Researcher: A methionine lies among the strands of our target, a DUF3168 domain-containing protein from Rhizobiaceae, offering a greasy surface with charged arginines close by.

The target sequence is: MATGTDATILAALIEHLKTLSFSPALQIVMPGVDFPAAGQTKPDNYLAAFFMPNETTNSELGAGQEQRRGMLQVSVFWKKGAGHIKPLEAADKIIAHFAKGTTLNADGLKIIIDRKPYAASPLQETDRVQVPVTVRYHCFA

The starting minibinder, 92 residues long, is: ASARERLRRARRRAYGRGVGLVRALLKKARARGDDDLRFEVRAAYIALKDWDPDDDDDDYDDDDDDDDDDDDDADFIEAALRYLRRLLRRLS

The predicted pose of the binder on its target:
Amino acid sequence: MATGTDATILAALIEHLKTLSFSPALQIVMPGVDFPAAGQTKPDNYLAAFFMPNETTNSELGAGQEQRRGMLQVSVFWKKGAGHIKPLEAADKIIAHFAKGTTLNADGLKIIIDRKPYAASPLQETDRVQVPVTVRYHCFA
Amino acid sequence: ASARERLRRARRRAYGRGVGLVRALLKKARARGDDDLRFEVRAAYIALKDWDPDDDDDDYDDDDDDDDDDDDDADFIEAALRYLRRLLRRLS
Repeated sequence: MATGTDATILAALIEHLKTLSFSPALQIVMPGVDFPAAGQTKPDNYLAAFFMPNETTNSELGAGQEQRRGMLQVSVFWKKGAGHIKPLEAADKIIAHFAKGTTLNADGLKIIIDRKPYAASPLQETDRVQVPVTVRYHCFA
Repeated sequence: ASARERLRRARRRAYGRGVGLVRALLKKARARGDDDLRFEVRAAYIALKDWDPDDDDDDYDDDDDDDDDDDDDADFIEAALRYLRRLLRRLS
């Protein structure tokens, strides 16, 4: 008695992320996708999305309703040397865009952001700064 | 011990298992030069750190609304653990 798939949840979350505009635009990268694509160079600034679903089955006996919880982490990657303000501003836009109470409907699934997203402290990598934003969701069918 | 204390101990044990997986996977990623794995493991670790029972005593930060309960914190810890275990299986 499956009520949805993690693919539908991920697609809904990513489509919502895509409605957020950045100037200049930021590419969204998923793990396991060739990045950069063949014949291209890695952009200076981009987003990477990491999907962590919990595929827990229905915990309520007799109800029949299935709940799925999980996280989407969107990391802002910014070229080293430009400081932390710009990546933090991008992270703040993501936090506001996935504000607590945001509701997405996809293929009969109801996906709710049930807590304000959190940004971790900027992480310095070899050639980039990373600001991770964790988006917690609940999905009902 | 109260139910709250038992819950805190269970979260600490789950968090500890997660940290152990992170350390093991980061060591493997370093040995392989696998940047994708390193970032995936770090993503899960950062998510797991939101639930660190010692770093931020926020197990009382739940009084904004009553349907955002801390009983669900275990599901998010488990989400991070499942992700880490999936990454470990990918190395097989």

How do they meet?

Modeller: Every structure here, and every gain, loss or lack of change, is estimated by computation rather than measured. That methionine is the target's Met71. From binder helix 4, Phe76 rests against it and against target Arg69, Gly70 and Arg136, while nearby aspartates pair with those arginines. Binder Tyr83 touches target Met52. From binder helix 2, Phe39, Ala43, Ile46 and Ala47 spread over a surface that includes the target's Phe50, Gln73 and Phe77.

Researcher: The first round changes the binder's arginine 42 to glutamine and aspartate 50 to histidine, both in helix 2. What happens?

Modeller: This design is expected to be a stronger binder, and it becomes the baseline. Where Arg42 leaned on target Leu123, Gln42 hydrogen-bonds to target Glu125 and Gln130. His50 settles against target Tyr118, which the aspartate only grazed. Either the new hydrogen bonds or the ring contact could be responsible.

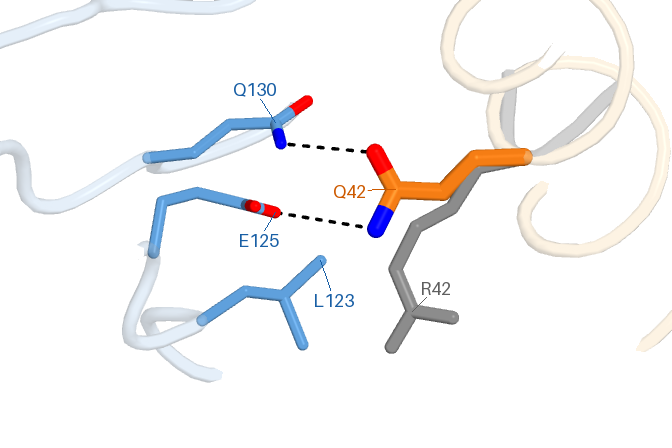
Arginine 42 to glutamine, with the old side chain gray, the new one orange, and target Leu123, Glu125 and Gln130 blue. These views use one predicted model apiece and draw its polar contacts as dashes; the text follows the consensus of the predictions, so the two can differ.

Researcher: What about aspartate 61 to leucine in helix 3, with phenylalanine 76 to glutamate?

Modeller: That is expected to be a weaker binder, so the baseline stays. Position 61 has no lasting target contact either way. Glu76 keeps target Met71 and forms a salt bridge with Arg136, but loses the ring's contacts with Arg69 and Gly70. The charge pair may be poor compensation for that coverage.

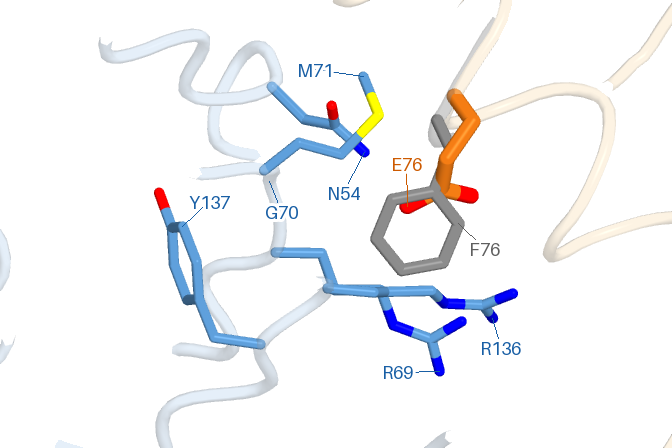
Phenylalanine 76 to glutamate, with target residues including Arg69, Gly70, Met71 and Arg136.

Researcher: And aspartate 73 to glutamine, in helix 4?

Modeller: A weaker binder is expected, and the edit is dropped. Asp73 forms a salt bridge with target Arg136, whereas neutral glutamine finds no steady partner. Binder Asp68 picks up a bridge to target Arg115, but apparently that does not replace the missing charge.

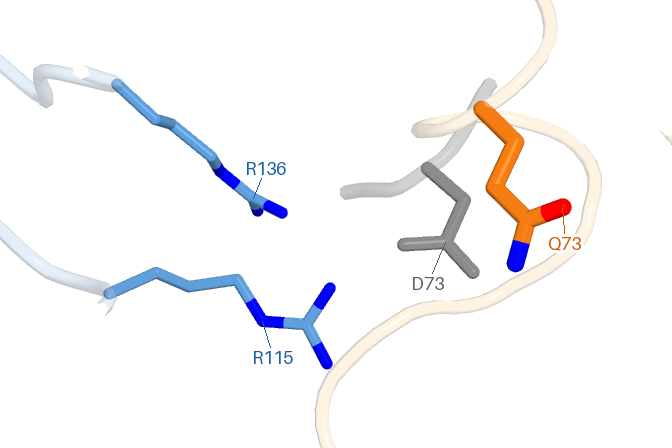
Aspartate 73 to glutamine, beside target Arg115 and Arg136.

Researcher: How does glutamine 42 to histidine fare alongside phenylalanine 76 to tyrosine?

Modeller: The pair is expected to give a far weaker binder than the baseline. His42 touches target Leu123 and keeps the hydrogen bond to Gln130, but loses the one to Glu125. Tyr76 retains the old ring's contacts, adding target Asn54 and a hydrogen bond to Arg136. Meanwhile, binder Asp75 loses its backbone hydrogen bond to target Asn54. The hydroxyl may disturb its neighbours, though neither edit can be singled out.

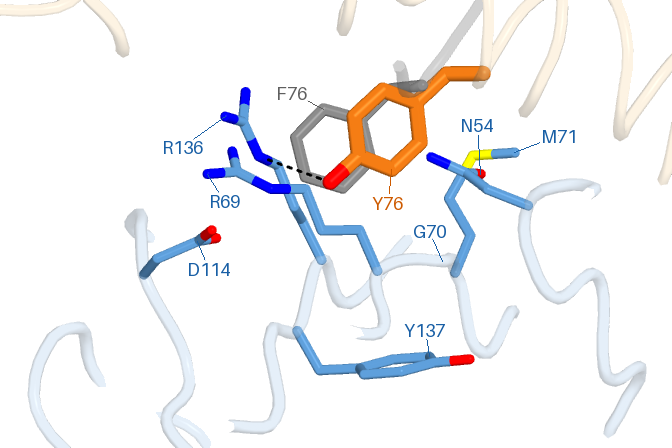
Phenylalanine 76 to tyrosine, with target residues including Asn54, Arg69, Met71 and Arg136.

Researcher: What does aspartate 72 to asparagine do, in helix 4?

Modeller: Predicted binding is about the same, and the baseline keeps aspartate. Asparagine still lies against target Arg69, with a hydrogen bond replacing the salt bridge. It also removes a negative charge near target Asp114, so lost attraction and relieved repulsion may cancel.

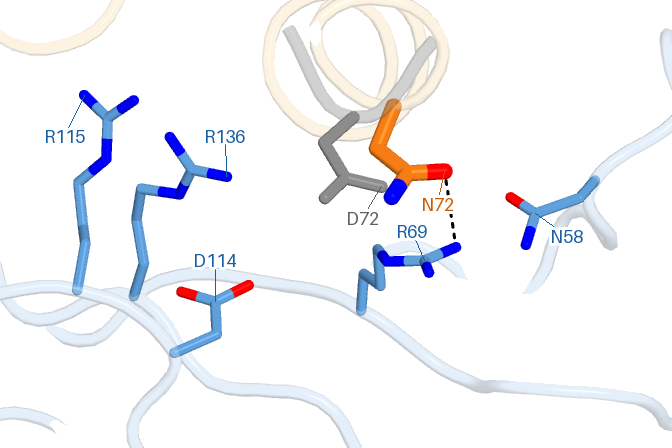
Aspartate 72 to asparagine, with target residues including Arg69, Asp114 and Arg115.

Researcher: This round pairs arginine 38 to glutamate, in helix 2, with phenylalanine 76 to leucine. The result?

Modeller: It is expected to be a weaker binder, and neither edit stays. Reversing the charge at 38 removes the salt bridge to target Glu125. Leucine is still hydrophobic and reaches target Met71 and Arg136, but no longer covers Arg69 and Gly70. Both losses are plausible causes.

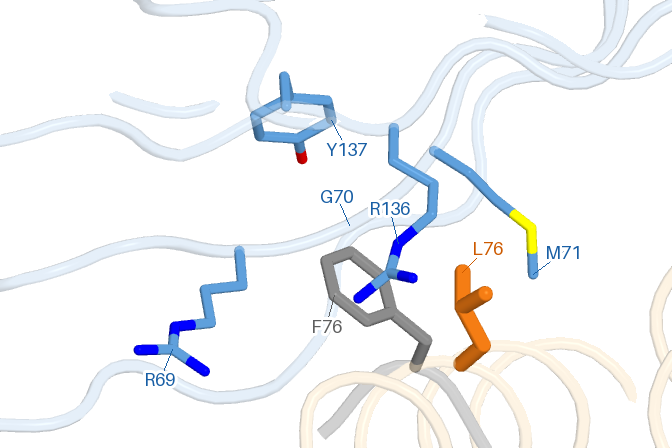
Phenylalanine 76 to leucine, near target Arg69, Gly70, Met71, Arg136 and Tyr137.

Researcher: And tyrosine 83 to arginine, farther along helix 4?

Modeller: Against the baseline, that is expected to be a weaker binder. Tyrosine rests on target Phe51 and Met52. Arginine keeps Met52 and hydrogen-bonds to the target backbone at Met52 and Pro53, but gives up Phe51, and the binder shifts on the target. The tyrosine's flat ring probably fits better than a long, flexible chain.

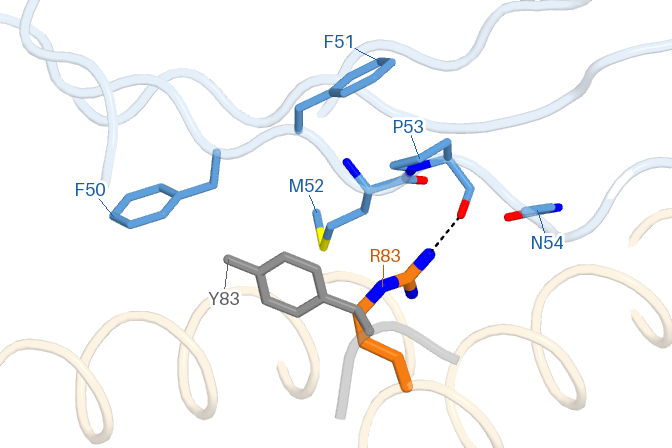
Tyrosine 83 to arginine, along target Phe50 through Asn54.

Researcher: What comes of tyrosine 45 to leucine in helix 2, plus aspartate 64 to glutamate in a loop?

Modeller: A far weaker binder is expected, so both are discarded. Neither residue at 45 holds a target contact, and Asp64 only brushes target Lys100, a touch that glutamate lacks. Elsewhere, helix 2 loses contacts with target Phe50, Pro31 and Gln130. The edited residues' own contacts do not explain so large a drop.

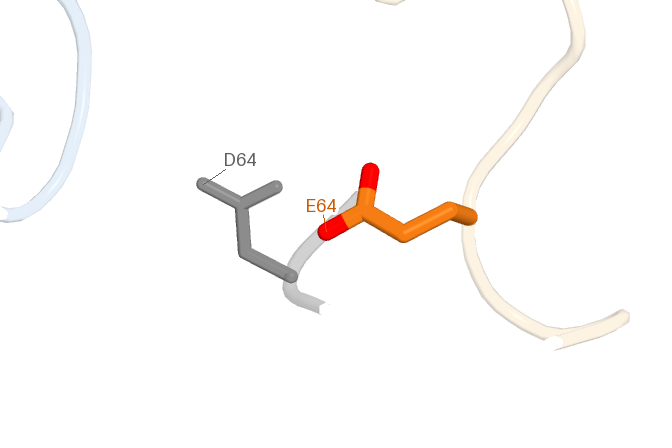
Aspartate 64 to glutamate, with the old binder laid onto the new pose and no target residue close enough to draw.

Researcher: How about aspartate 61 to arginine?

Modeller: Expected binding is essentially unchanged, and so is the baseline. Neither side chain engages the target steadily, which probably explains why even a charge reversal passes unnoticed.

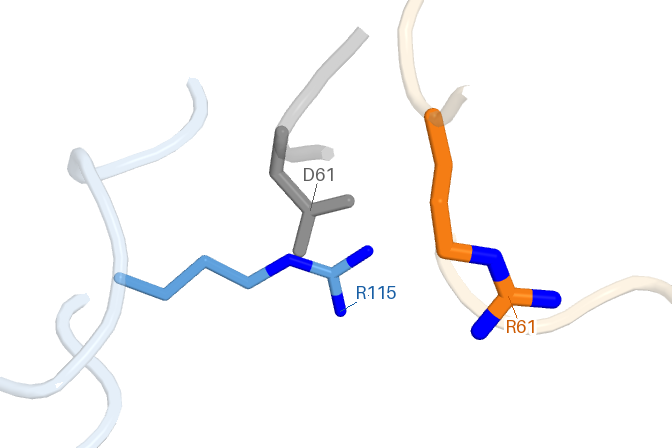
Aspartate 61 to arginine, with target Arg115 and the old binder laid onto the new pose.

Researcher: And glutamate 40 to lysine, in helix 2?

Modeller: This one is expected to be a weaker binder, so glutamate stays. Glu40 lies against target Pro31 and Phe50, while lysine keeps only Phe50. Charged side chains also pack through their carbon atoms, and losing the proline contact may be the cost here.

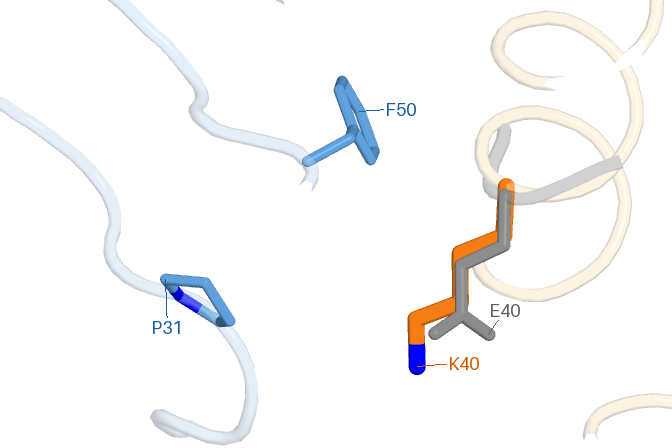
Glutamate 40 to lysine, beside target Pro31 and Phe50.

Researcher: What does aspartate 61 to glutamate give?

Modeller: The design is expected to bind about as well as the baseline and is not adopted. The charge is the same, and the extra length brings no steady target contact.

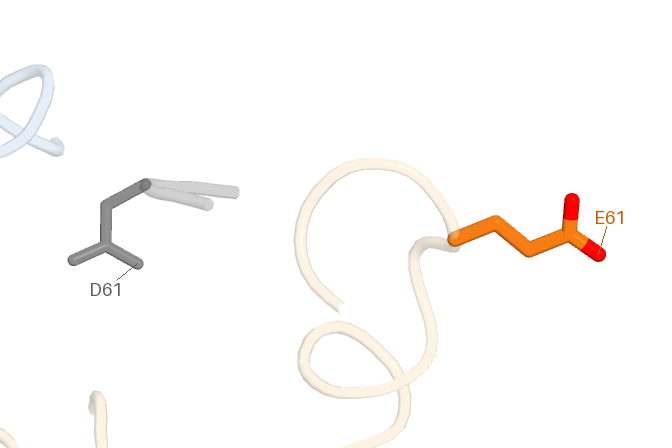
Aspartate 61 to glutamate, with the old binder overlaid on the new pose and no target residue near enough to show.

Researcher: Take aspartate 64 to alanine with alanine 80 to aspartate, the latter in helix 4. What follows?

Modeller: That combination is expected to be a far weaker binder and is set aside. Position 64 loses its faint touch on target Lys100. Ala80 just reaches target Met71, whereas Asp80 forms a salt bridge with Arg136. The binder moves, and helix 2 loses contacts with target Glu125 and Pro31. A charge beside the methionine may pull the binder out of place, though this round does not isolate it.

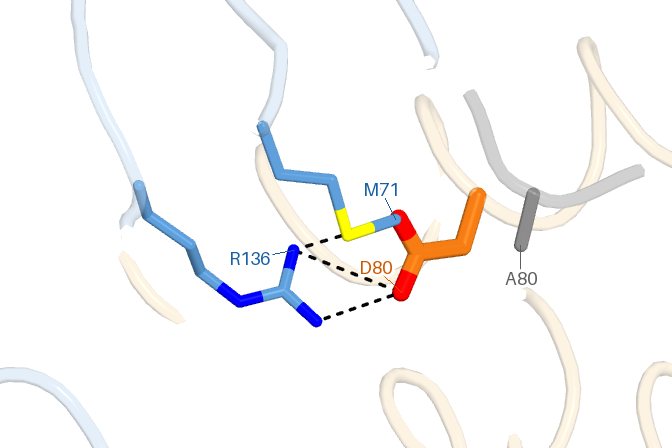
Alanine 80 to aspartate, near target Met71 and Arg136.

Researcher: And phenylalanine 39 to arginine, in helix 2?

Modeller: It is expected to be a stronger binder, and Arg39 joins Gln42 and His50 in the baseline. Arginine preserves the ring's packing against target Phe50 and Phe77, turns the contact with target Glu125 into a salt bridge, and hydrogen-bonds to target Tyr46. Its carbon stem and charged tip seem to suit an aromatic patch with a polar rim, despite the nearby positive charge of target Lys42.

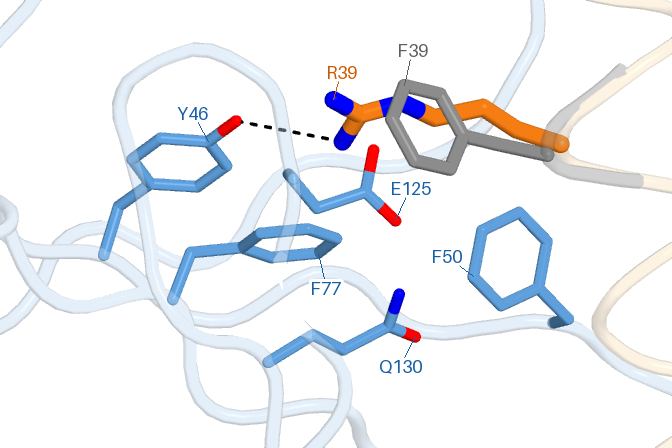
Phenylalanine 39 to arginine, among target Tyr46, Phe50, Phe77, Glu125 and Gln130.

Researcher: What about aspartate 69 to glutamate, in helix 4?

Modeller: No real change in binding is predicted, and aspartate stays. Both acids form a salt bridge with target Arg115. Glutamate trades a backbone hydrogen bond to that arginine for packing against it, apparently an even exchange.

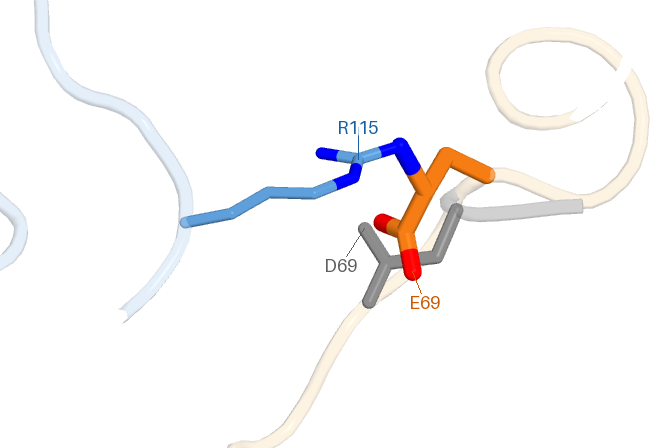
Aspartate 69 to glutamate, beside target Arg115.

Researcher: How does tyrosine 83 to tryptophan turn out?

Modeller: The result is expected to be a far weaker binder than the baseline. Tryptophan keeps target Met52 but loses Phe51, as arginine did. Hydrogen bonds also vanish between binder Arg39 and target Tyr46, and between binder Asp69 and target Arg115. The larger ring may fit poorly enough to unsettle distant contacts.

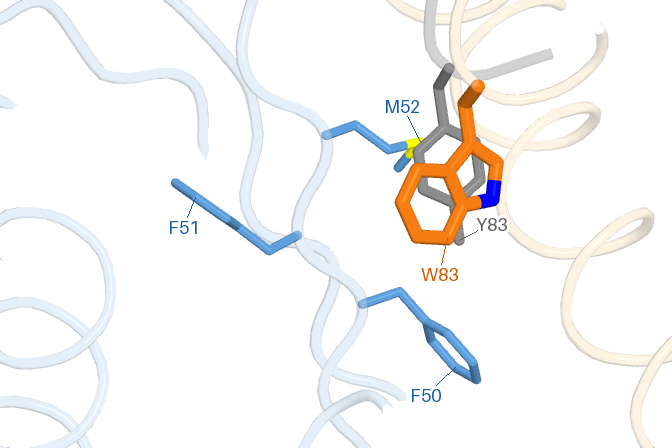
Tyrosine 83 to tryptophan, with target Phe50, Phe51 and Met52.

Researcher: And alanine 43 to serine in helix 2, with alanine 79 to methionine in helix 4?

Modeller: A far weaker binder is expected, so both alanines remain. Ser43 keeps the contacts with target Phe50 and Gln73 and adds a hydrogen bond to Gln73. Ala79 touches target Asn54, while Met79 also reaches Met52, Pro53, Gly70 and Met71. Yet bonds to target Tyr46 and Arg115 are lost elsewhere. Added bulk at either position may keep the helices from seating closely.

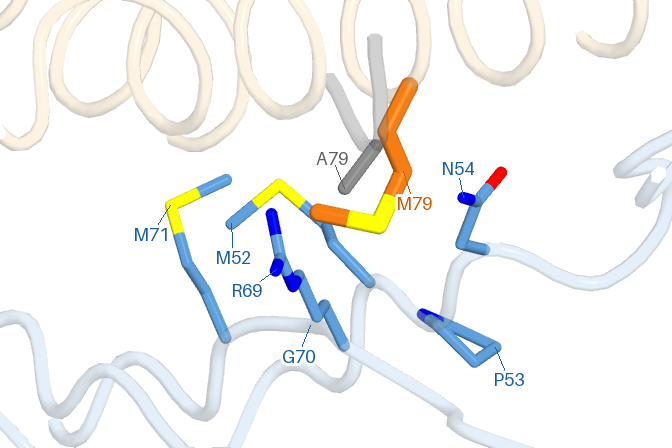
Alanine 79 to methionine, with target residues including Met52, Pro53, Asn54 and Met71.

Researcher: What happens with isoleucine 46 to valine, in helix 2?

Modeller: It is expected to bind much like the baseline, which keeps isoleucine. The shorter valine loses target Leu123 but still touches Gln73 and Pro132, suggesting that the leucine contact is dispensable.

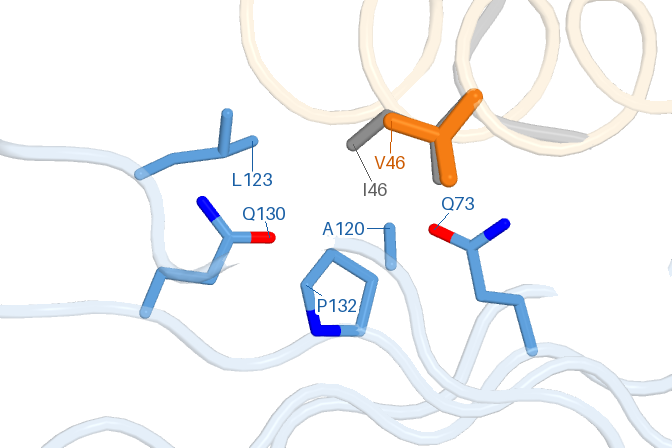
Isoleucine 46 to valine, with target residues including Gln73, Leu123 and Pro132.

Researcher: And phenylalanine 76 to glutamate together with tyrosine 83 to phenylalanine?

Modeller: That design is expected to be a far weaker binder and is not kept. Phe83 preserves the contacts with target Phe51 and Met52. Glu76 again bridges to target Arg136 while losing Arg69 and Gly70, and the binder shifts. Glutamate is the likelier culprit, but a cost from removing the tyrosine hydroxyl cannot be excluded.

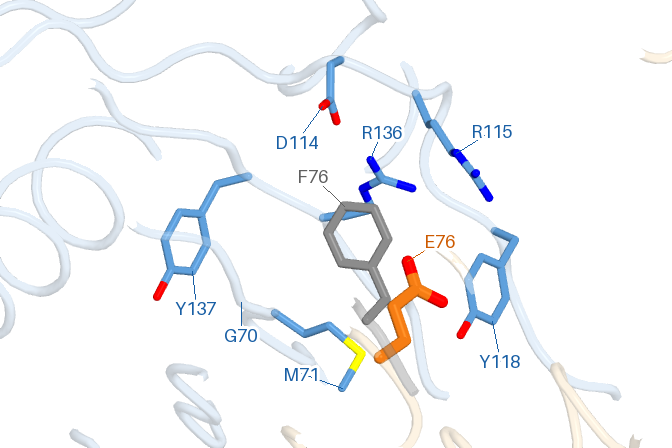
Phenylalanine 76 to glutamate, with target residues including Gly70, Met71, Tyr118 and Arg136.

Researcher: Which design comes out best overall?

Modeller: The one carrying phenylalanine 39 to arginine, arginine 42 to glutamine and aspartate 50 to histidine. It is expected to be a far stronger binder than the start, and its interface is predicted with confidence.

Its sequence is: ASARERLRRARRRAYGRGVGLVRALLKKARARGDDDLRREVQAAYIALKHWDPDDDDDDYDDDDDDDDDDDDDADFIEAALRYLRRLLRRLS

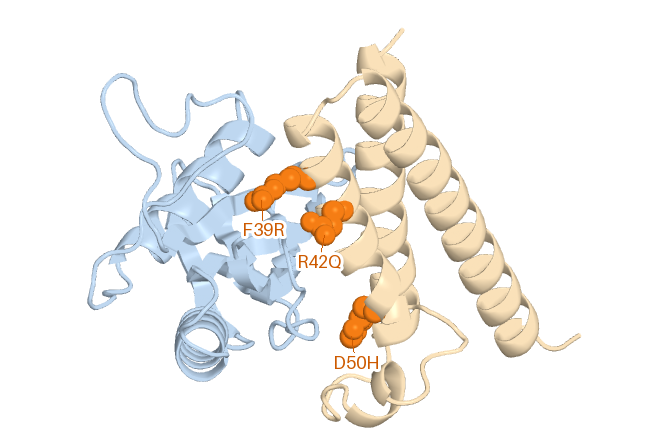
The final complex, with the target pale blue, the binder pale orange and side chains that differ from the start as orange spheres.

Researcher: So what does this target want from a binder?

Modeller: On helix 2, the predictions favor packing combined with polar bonds. Arginine at 39 is the clearest case, lying across target Phe50 and Phe77 while pairing with Glu125. Binder Gln42 and His50, facing target Gln130 and Tyr118, are supported only as a pair. Glutamate is preferred to lysine at 40, Arg38 is probably worth keeping, and isoleucine or valine serves at 46.

On helix 4, they favor phenylalanine at 76 over target Met71, although every replacement there comes with another edit. Tyrosine at 83 suits target Phe51 and Met52 better than arginine or tryptophan. Acids belong opposite the target's arginines, especially at binder position 73, while 72 tolerates asparagine and 69 takes either acid.

The predictions caution against adding bulk or charge at the binder's alanines 43, 79 and 80, again on evidence from paired edits, and show nothing gained at 61. Above all, they favor new bonds that leave the existing packing of both helices in place.